Q: What is the starting design, and how does it sit on its target?

A: It is an 88-residue minibinder against phosphopantetheine adenylyltransferase.

Target: MRIAVYPGSFDPITNGHLDIIERAAELFDRLIVAIAKNPMKKPLFTLEERLDMLRETLKYYPNIEIDSFEGLTVNYLKAKNAQVIIRGLRAISDFENEFMMALTNKKLVPWVETIFLMTKAEYSFISSSAVKEVAMYGGCLKGLVPEYVELKLREKFQKEGC

Starting binder: QLFRLVEIEVIFTKNPDGTTTITIIITTIDENGVPVEVEIEEYDTDLTLEEAEDSPELTEILKEIIDRLLNSENKPDIIYINFIFREQ

Predicted structure:
Amino acid sequence: MRIAVYPGSFDPITNGHLDIIERAAELFDRLIVAIAKNPMKKPLFTLEERLDMLRETLKYYPNIEIDSFEGLTVNYLKAKNAQVIIRGLRAISDFENEFMMALTNKKLVPWVETIFLMTKAEYSFISSSAVKEVAMYGGCLKGLVPEYVELKLREKFQKEGC
Amino acid sequence: QLFRLVEIEVIFTKNPDGTTTITIIITTIDENGVPVEVEIEEYDTDLTLEEAEDSPELTEILKEIIDRLLNSENKPDIIYINFIFREQ
Repeated sequence: MRIAVYPGSFDPITNGHLDIIERAAELFDRLIVAIAKNPMKKPLFTLEERLDMLRETLKYYPNIEIDSFEGLTVNYLKAKNAQVIIRGLRAISDFENEFMMALTNKKLVPWVETIFLMTKAEYSFISSSAVKEVAMYGGCLKGLVPEYVELKLREKFQKEGC
Repeated sequence: QLFRLVEIEVIFTKNPDGTTTITIIITTIDENGVPVEVEIEEYDTDLTLEEAEDSPELTEILKEIIDRLLNSENKPDIIYINFIFREQ
């Protein structure tokens, strides 16, 4: 049984994330979409809000588990008996940090594998930060996030868009 | 398999004199799981293993490879990067 983990902040989940998740779910027997808690950052959405958006968005995928963790991703993989870290790659600007983390993880745990899923061209400009900025100024969220996430963003900022 | 895949193997070979040779093997696998292209790049360095692993030059080489792949007509769906440590 091959189990993969897709870690991230998911603050919020975007259509870019969803594209990666859907493709990763086809490659593995189980996919864990996991919020990596970062105590040094203040997210827009609480942990429970992010978990709620993930659960609602991903409810029809029978092989997807939703979870959260704190600490080293490789220790989380060990605890879940998972073998593979999934990362999305939008642009070359993301690669330097992703490469260093993949090498570091491999040195810590030699059997761990990292797989990069390339973001489709139509999603390459979508990030949680960009989505939050659009929402903050009442811009159109159509095509950027799942419908439920759009609702949650509108509620958070009390703004209408397109 | 319905995905186009590129596998990048980064091989660090510790030479008897304490230097490190870096070999990068880039294998392109089509949507049918068939290897269609193999590229091999090799770099003899004066670096120790730890220095080679953290070298800015290695990072830049990999960035150029990834940039080329992202801008190609046959952009891969998956990039798999594996690190291999060997002694000679």

The binder's second helix lies against the target's Ile92, Phe95 and Phe99, while its fourth strand pairs with the target's backbone at Phe116 and Met118. All structures and binding effects here come from computation rather than measurement.

Q: What does Ala52Val/Glu53Leu do to the binder?

A: Ala52 has no steady contact, while Glu53 forms a salt bridge with the target's Lys107. Predicted affinity falls. Val52 stays clear, and Leu53 touches the target's Leu103, which probably cannot make up for the lost charge pair.

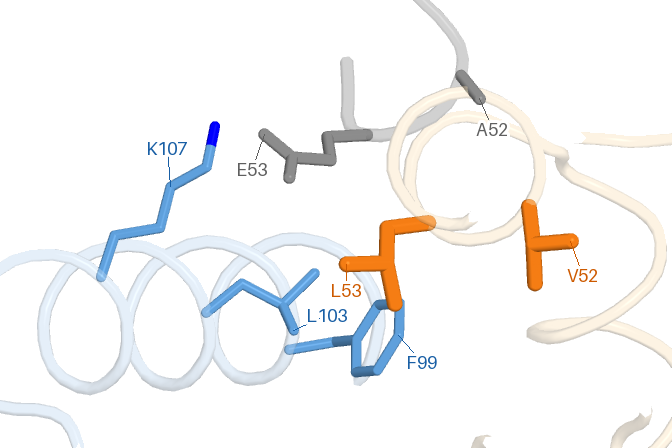
Ala52Val/Glu53Leu near Phe99, Leu103 and Lys107, with old side chains gray, new ones orange and target residues blue. Here and below, any dashes link polar atoms that lie close in one sampled model; a bond that most other predictions lack is treated as absent in the text.

Q: What about Phe3Tyr/Ile66Thr/Asn71Asp?

A: Phe3 rests on the target's Arg23 and Leu27, Ile66 on Ile92 and Phe95, and Asn71 on nothing steadily. Predicted affinity rises, making this candidate the current lead. Tyr3 keeps its packing and adds a hydrogen bond to the target's Glu26, while Thr66 retains Phe95. The new bond plausibly helps, though the substitutions are not separated.

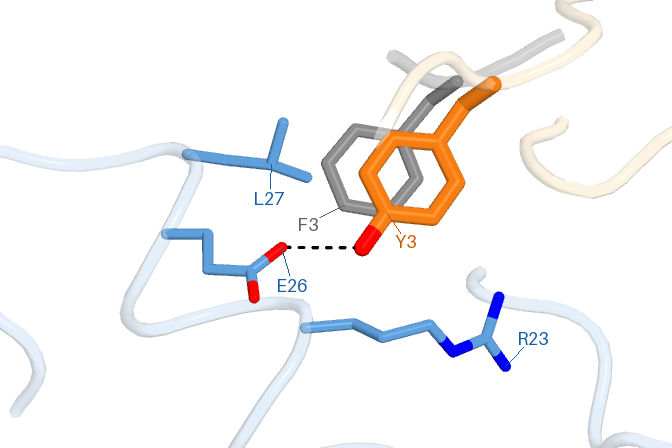
Phe3Tyr beside the target's Arg23, Glu26 and Leu27.

Q: And Glu53Arg/Thr66Val/Leu70Gly?

A: Glu53 pairs with the target's Lys107, Thr66 touches Phe95, and Leu70 touches Phe95 and Met118. Predicted affinity falls sharply, and the binder cannot be placed reliably. Arginine might repel Lys107 and glycine might loosen the helix, but both explanations are speculative.

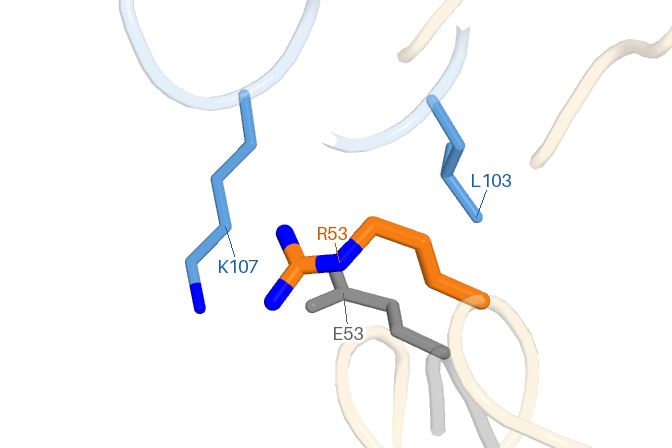
Glu53Arg with the target's Leu103 and Lys107.

Q: How does Pro35Glu/Val38Ile/Arg86Lys fare?

A: None of the old residues touches the target consistently. Predicted affinity rises, and this becomes the current lead. The replacements make no steady contact either, so local contacts do not explain the gain. Elsewhere, the binder's Ile8 now meets the target's Phe95, and Val10 and Leu58 meet Phe99, suggesting an indirect effect.

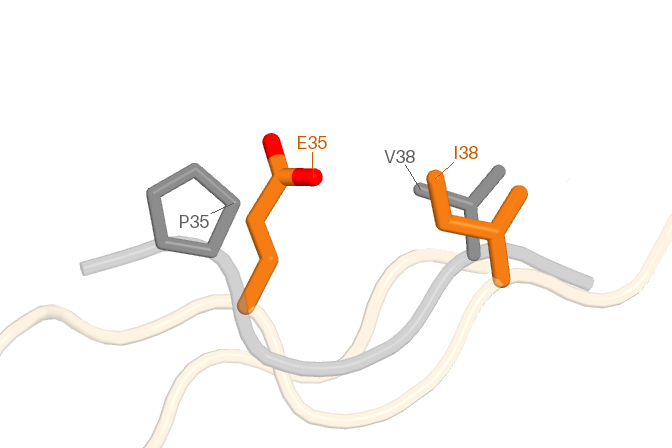
Pro35Glu/Val38Ile, with no target residue close enough to draw.

Q: What happens with Val10Met/Ile79Trp?

A: Val10 touches the target's Phe99, while Ile79 lies against Phe95 and Phe116 and bonds to the Phe116 backbone. Predicted affinity falls steeply. Trp79 also reaches Phe99, but Met10 loses contact, as does the binder's Leu58. The large ring may crowd its neighbors.

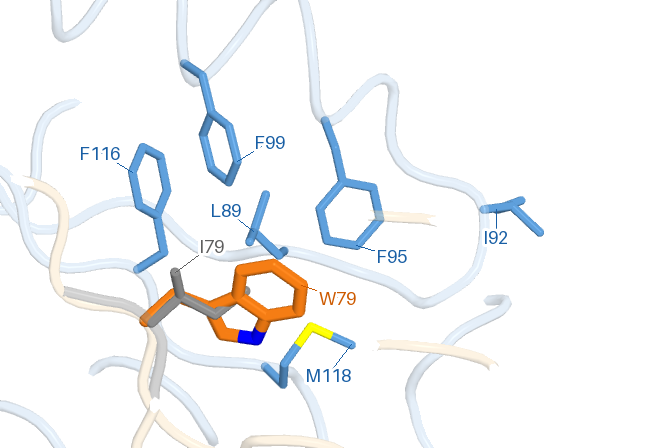
Ile79Trp among the target's Phe95, Phe99 and Phe116.

Q: What follows from Tyr3Phe/Ile8Trp?

A: Tyr3 touches the target's Arg23 and hydrogen-bonds to Glu26, and Ile8 touches Phe95. The result is a fall in predicted affinity. Phe3 contacts Arg23 and Leu27 but cannot bond to Glu26, while Trp8 spans Phe95 and Phe99. The missing hydroxyl or the extra bulk could be responsible.

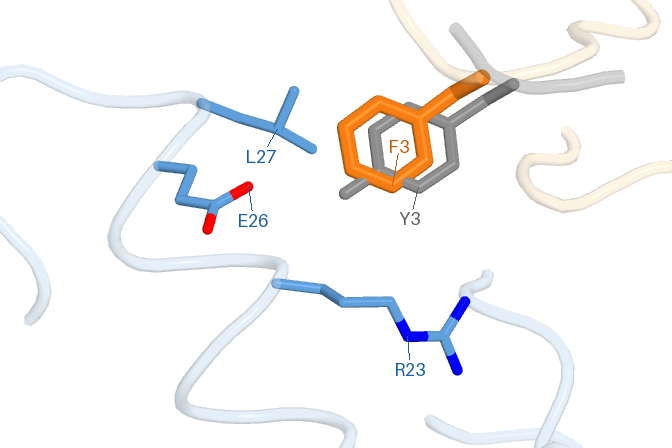
Tyr3Phe beside the target's Arg23, Glu26 and Leu27.

Q: And Lys63Asp/Thr66His/Leu69Val?

A: Lys63 grazes the target's Glu96, Thr66 touches Ile92, and Leu69 covers Ile92 and Phe95. Predicted affinity falls. Asp63 puts negative charge near Glu96, His66 only brushes Phe95, and Val69 loses contact. Repulsion and thinner packing probably both contribute.

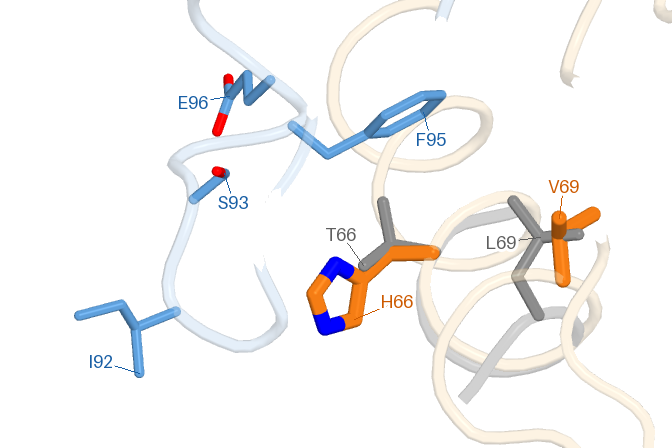
Thr66His/Leu69Val near the target's Ile92, Phe95 and Glu96.

Q: What does Glu53Phe do?

A: Glu53 lies against the target's Lys107 and pairs with its charge. This substitution alone brings a large fall in predicted affinity. Phe53 touches Leu103 and Lys107 without a salt bridge, suggesting that nonpolar contact is a poor exchange here.

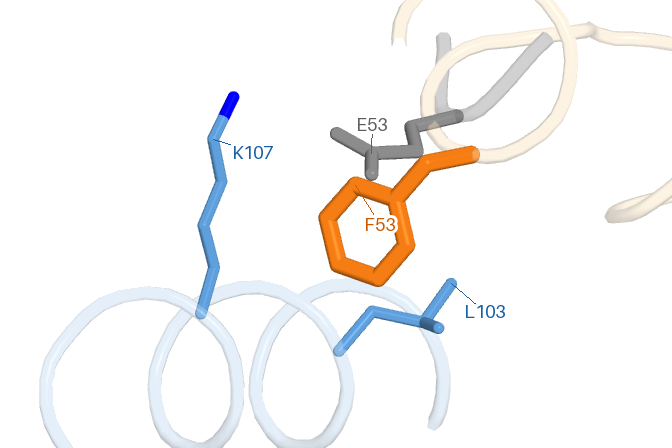
Glu53Phe beside the target's Leu103 and Lys107.

Q: How about Asn82Pro/Phe83Asn/Phe85Leu?

A: Asn82 skims the target's Lys106, Phe83 nestles among Phe99, Ala102, Leu103 and Lys106, and Phe85 touches Leu103 and Lys107. Predicted affinity falls far, and the binder docks differently. Pro82 grazes the target's Met118, Asn83 touches Met118 and bonds to the Thr119 backbone, and Leu85 has no steady partner. Losing the rings likely removes an anchor, and proline may distort the strand.

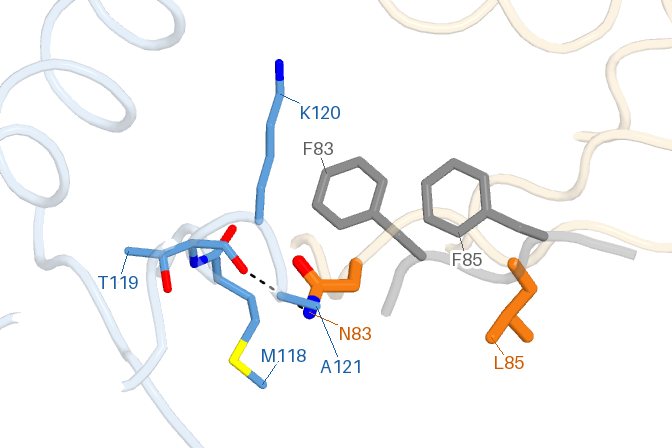
Phe83Asn/Phe85Leu near the target's Met118 and Thr119, with the old binder laid onto the new pose.

Q: What comes of Thr66Val/Ile81Phe?

A: Thr66 touches the target's Ile92, and Ile81 sits among Phe95, Phe99 and Phe116. Predicted affinity falls markedly. Val66 adds Phe95, but Phe81 loses Phe99, and the binder's Ile8 and Val10 lose their contacts. A rigid ring may fit this cluster poorly.

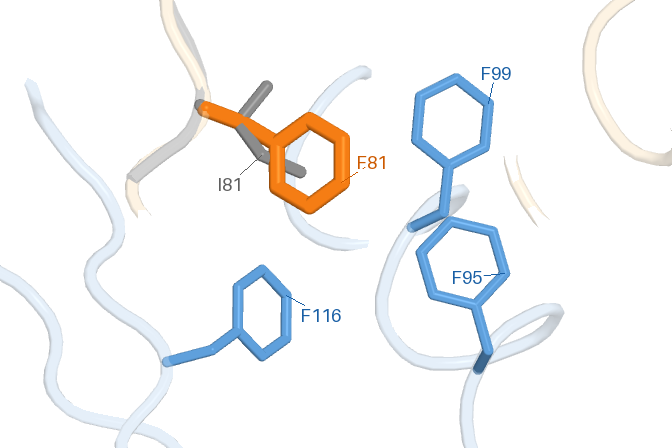
Ile81Phe among the target's Phe95, Phe99 and Phe116.

Q: And Leu69Tyr/Phe83Tyr?

A: Leu69 covers the target's Ile92 and Phe95, while Phe83 fills the site around Ala102. There is a large fall in predicted affinity, with a different binding pose. Tyr69 has no steady contact, and Tyr83 lands on the target's Arg23. The larger, more polar side chains may not fit the original sites.

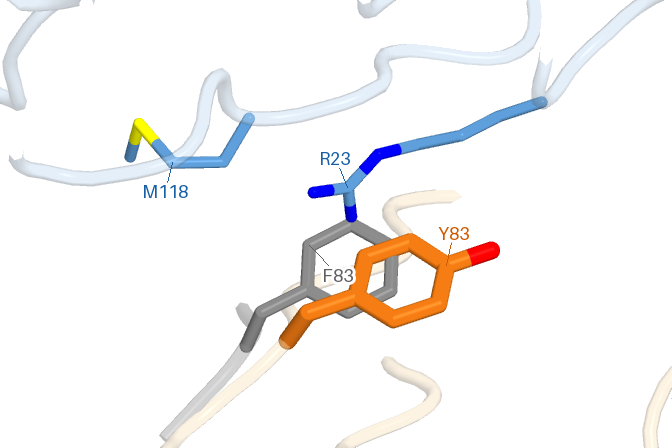
Phe83Tyr near the target's Arg23 and Met118, with the old binder laid onto the new pose.

Q: What does Leu70Ile change?

A: Leu70 touches the target's Ile92. Predicted affinity is essentially unchanged, so the current lead stays. Ile70 keeps that contact, presumably because its size and chemistry are similar.

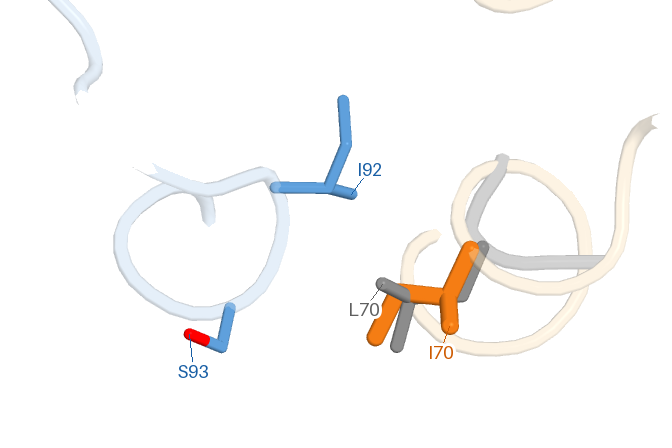
Leu70Ile beside the target's Ile92 and Ser93.

Q: How does Glu53Asp/Ile79Phe/Asn82Ile fare?

A: Glu53 pairs with the target's Lys107, Ile79 meets Phe95 and Phe116, and Asn82 brushes Lys106. Predicted affinity falls heavily. Asp53 keeps the salt bridge, Phe79 adds Leu89 and Met118, and Ile82 grazes Glu113. The binder's Leu58 and Leu62 lose the target's Met100, so bulk at 79 may again disturb nearby packing.

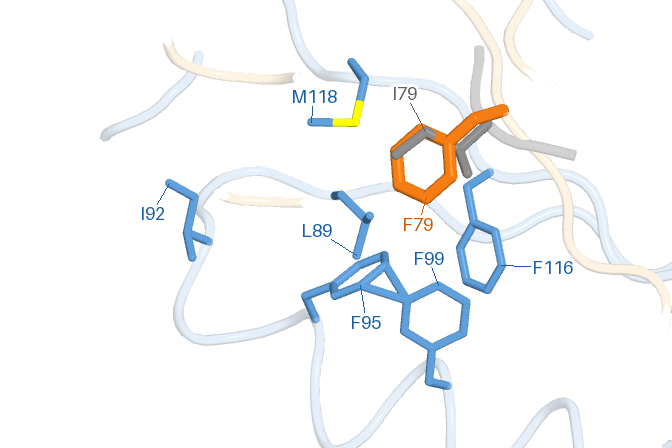
Ile79Phe among the target's Leu89, Phe95, Phe116 and Met118.

Q: What about Ile81Leu?

A: Ile81 contacts the target's Phe95, Phe99 and Phe116. Predicted affinity rises, and this candidate takes over as the current lead. Leu81 keeps Phe99 and Phe116 and gains a backbone hydrogen bond with the target's Thr114. Moving the side chain's branch point outward may let the strands pair more closely.

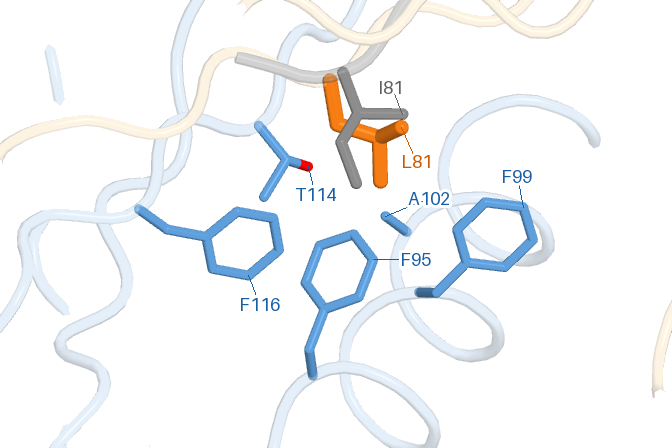
Ile81Leu near the target's Phe99, Thr114 and Phe116.

Q: And Glu53Tyr/Leu62Met/Leu81His?

A: Glu53 pairs with the target's Lys107, Leu62 touches Phe95, Glu96, Phe99 and Met100, and Leu81 meets Phe99, Phe116 and the Thr114 backbone. Predicted affinity falls sharply as the binder shifts. Tyr53 bonds to the target's Asp19 and Arg23, Met62 skims Leu27, and His81 pairs with the backbone at Phe116 and Met118. Losing both the salt bridge and a nonpolar anchor may let the strand slip.

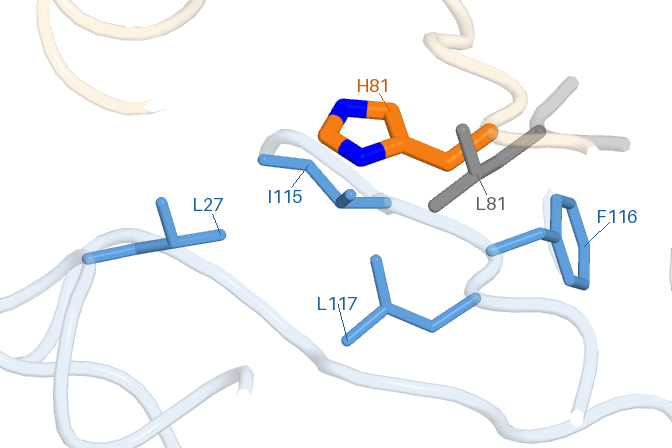
Leu81His near the target's Ile115, Phe116 and Leu117, with the old binder laid onto the new pose.

Q: What happens with Leu62Val/Tyr80Trp?

A: Leu62 lies on the target's helix around Phe99, while Tyr80 touches Glu113 and Ile115 and hydrogen-bonds to Glu113. A rise in predicted affinity makes this the current lead. Val62 keeps only Glu96 and Phe99, and Trp80 preserves tyrosine's contacts. A broader ring or a less crowded helix could help, but the contacts do not settle it.

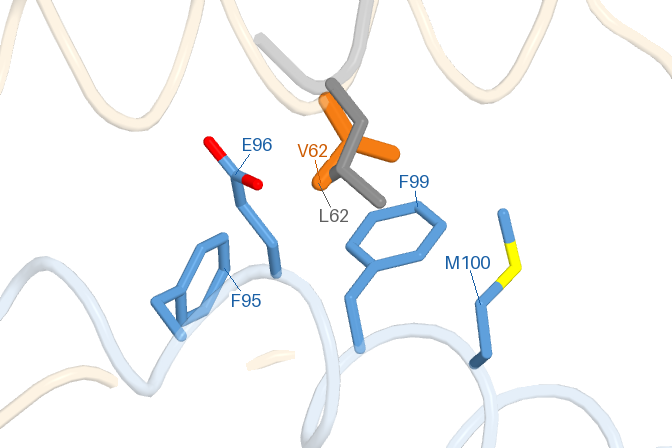
Leu62Val beside the target's Phe95, Glu96, Phe99 and Met100.

Q: What does Phe83Tyr do by itself?

A: Phe83 sits among the target's Phe99, Ala102, Leu103 and Lys106. Predicted affinity falls steeply. Tyr83 keeps these contacts and bonds to the backbone of Phe99 and Leu103, while the binder's Phe12 loses Leu103. Burying a hydroxyl in this snug site probably costs more than the bonds return.

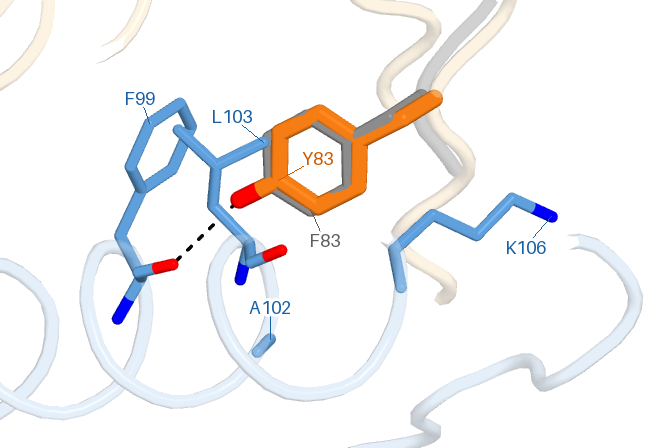
Phe83Tyr among the target's Phe99, Ala102, Leu103 and Lys106.

Q: And Leu58Val/Ile78Phe?

A: Leu58 touches the target's Phe99 and Met100, and Ile78 touches Leu27. The fall in predicted affinity is large. Val58 loses Met100, and Phe78 adds Ile115 and Leu117. The binder's Ile8, Val10 and Phe12 lose contact while its Glu60 approaches the target's like-charged Glu96, suggesting a less favorable seating.

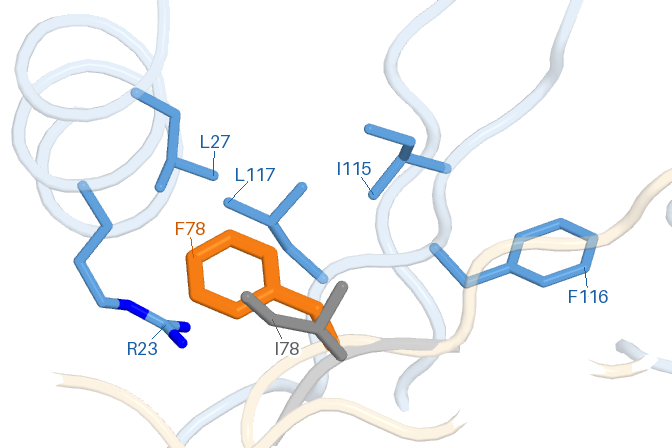
Ile78Phe near the target's Leu27, Ile115 and Leu117.

Q: Which design comes out best overall?

A: The Leu62Val/Tyr80Trp candidate, which also carries Phe3Tyr/Ile66Thr/Asn71Asp, Pro35Glu/Val38Ile/Arg86Lys and Ile81Leu. Its predicted affinity is far above the start's, and its interface is modelled with confidence.

Final binder: QLYRLVEIEVIFTKNPDGTTTITIIITTIDENGVEVEIEIEEYDTDLTLEEAEDSPELTEIVKEITDRLLDSENKPDIIWLNFIFKEQ

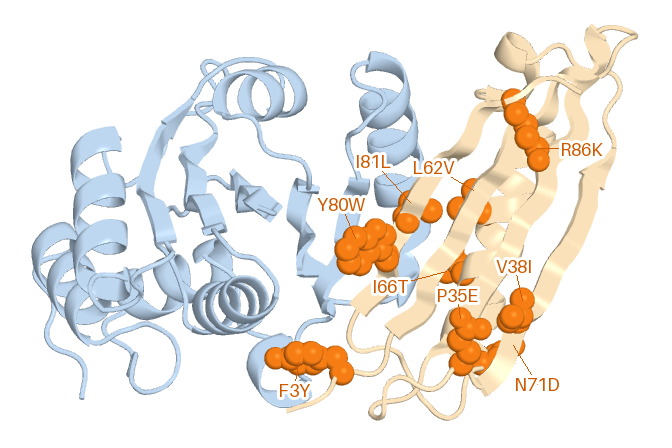
The final complex, with the target pale blue, the binder pale orange and side chains that differ from the start as orange spheres.

Q: What does this target want from a binder?

A: The predictions favor a strand paired with the target's backbone at Thr114, Phe116 and Met118. Aliphatic side chains at binder positions 8, 10, 58, 62, 69, 79 and 81 cover the target's Ile92, Phe95 and Phe99, with leucine preferred at 81. Phenylalanine suits binder position 83, and glutamate at 53 pairs with the target's Lys107. The binder's Tyr3 and Trp80 reach the target's Glu26 and Glu113, though neither benefit is isolated.

The predictions disfavor a hydroxyl on the ring at 83 and phenylalanine at 53. Less certainly, since other substitutions accompany them, they argue against rings at binder positions 8, 78, 79 and 81, and against added negative charge near the target's Glu96.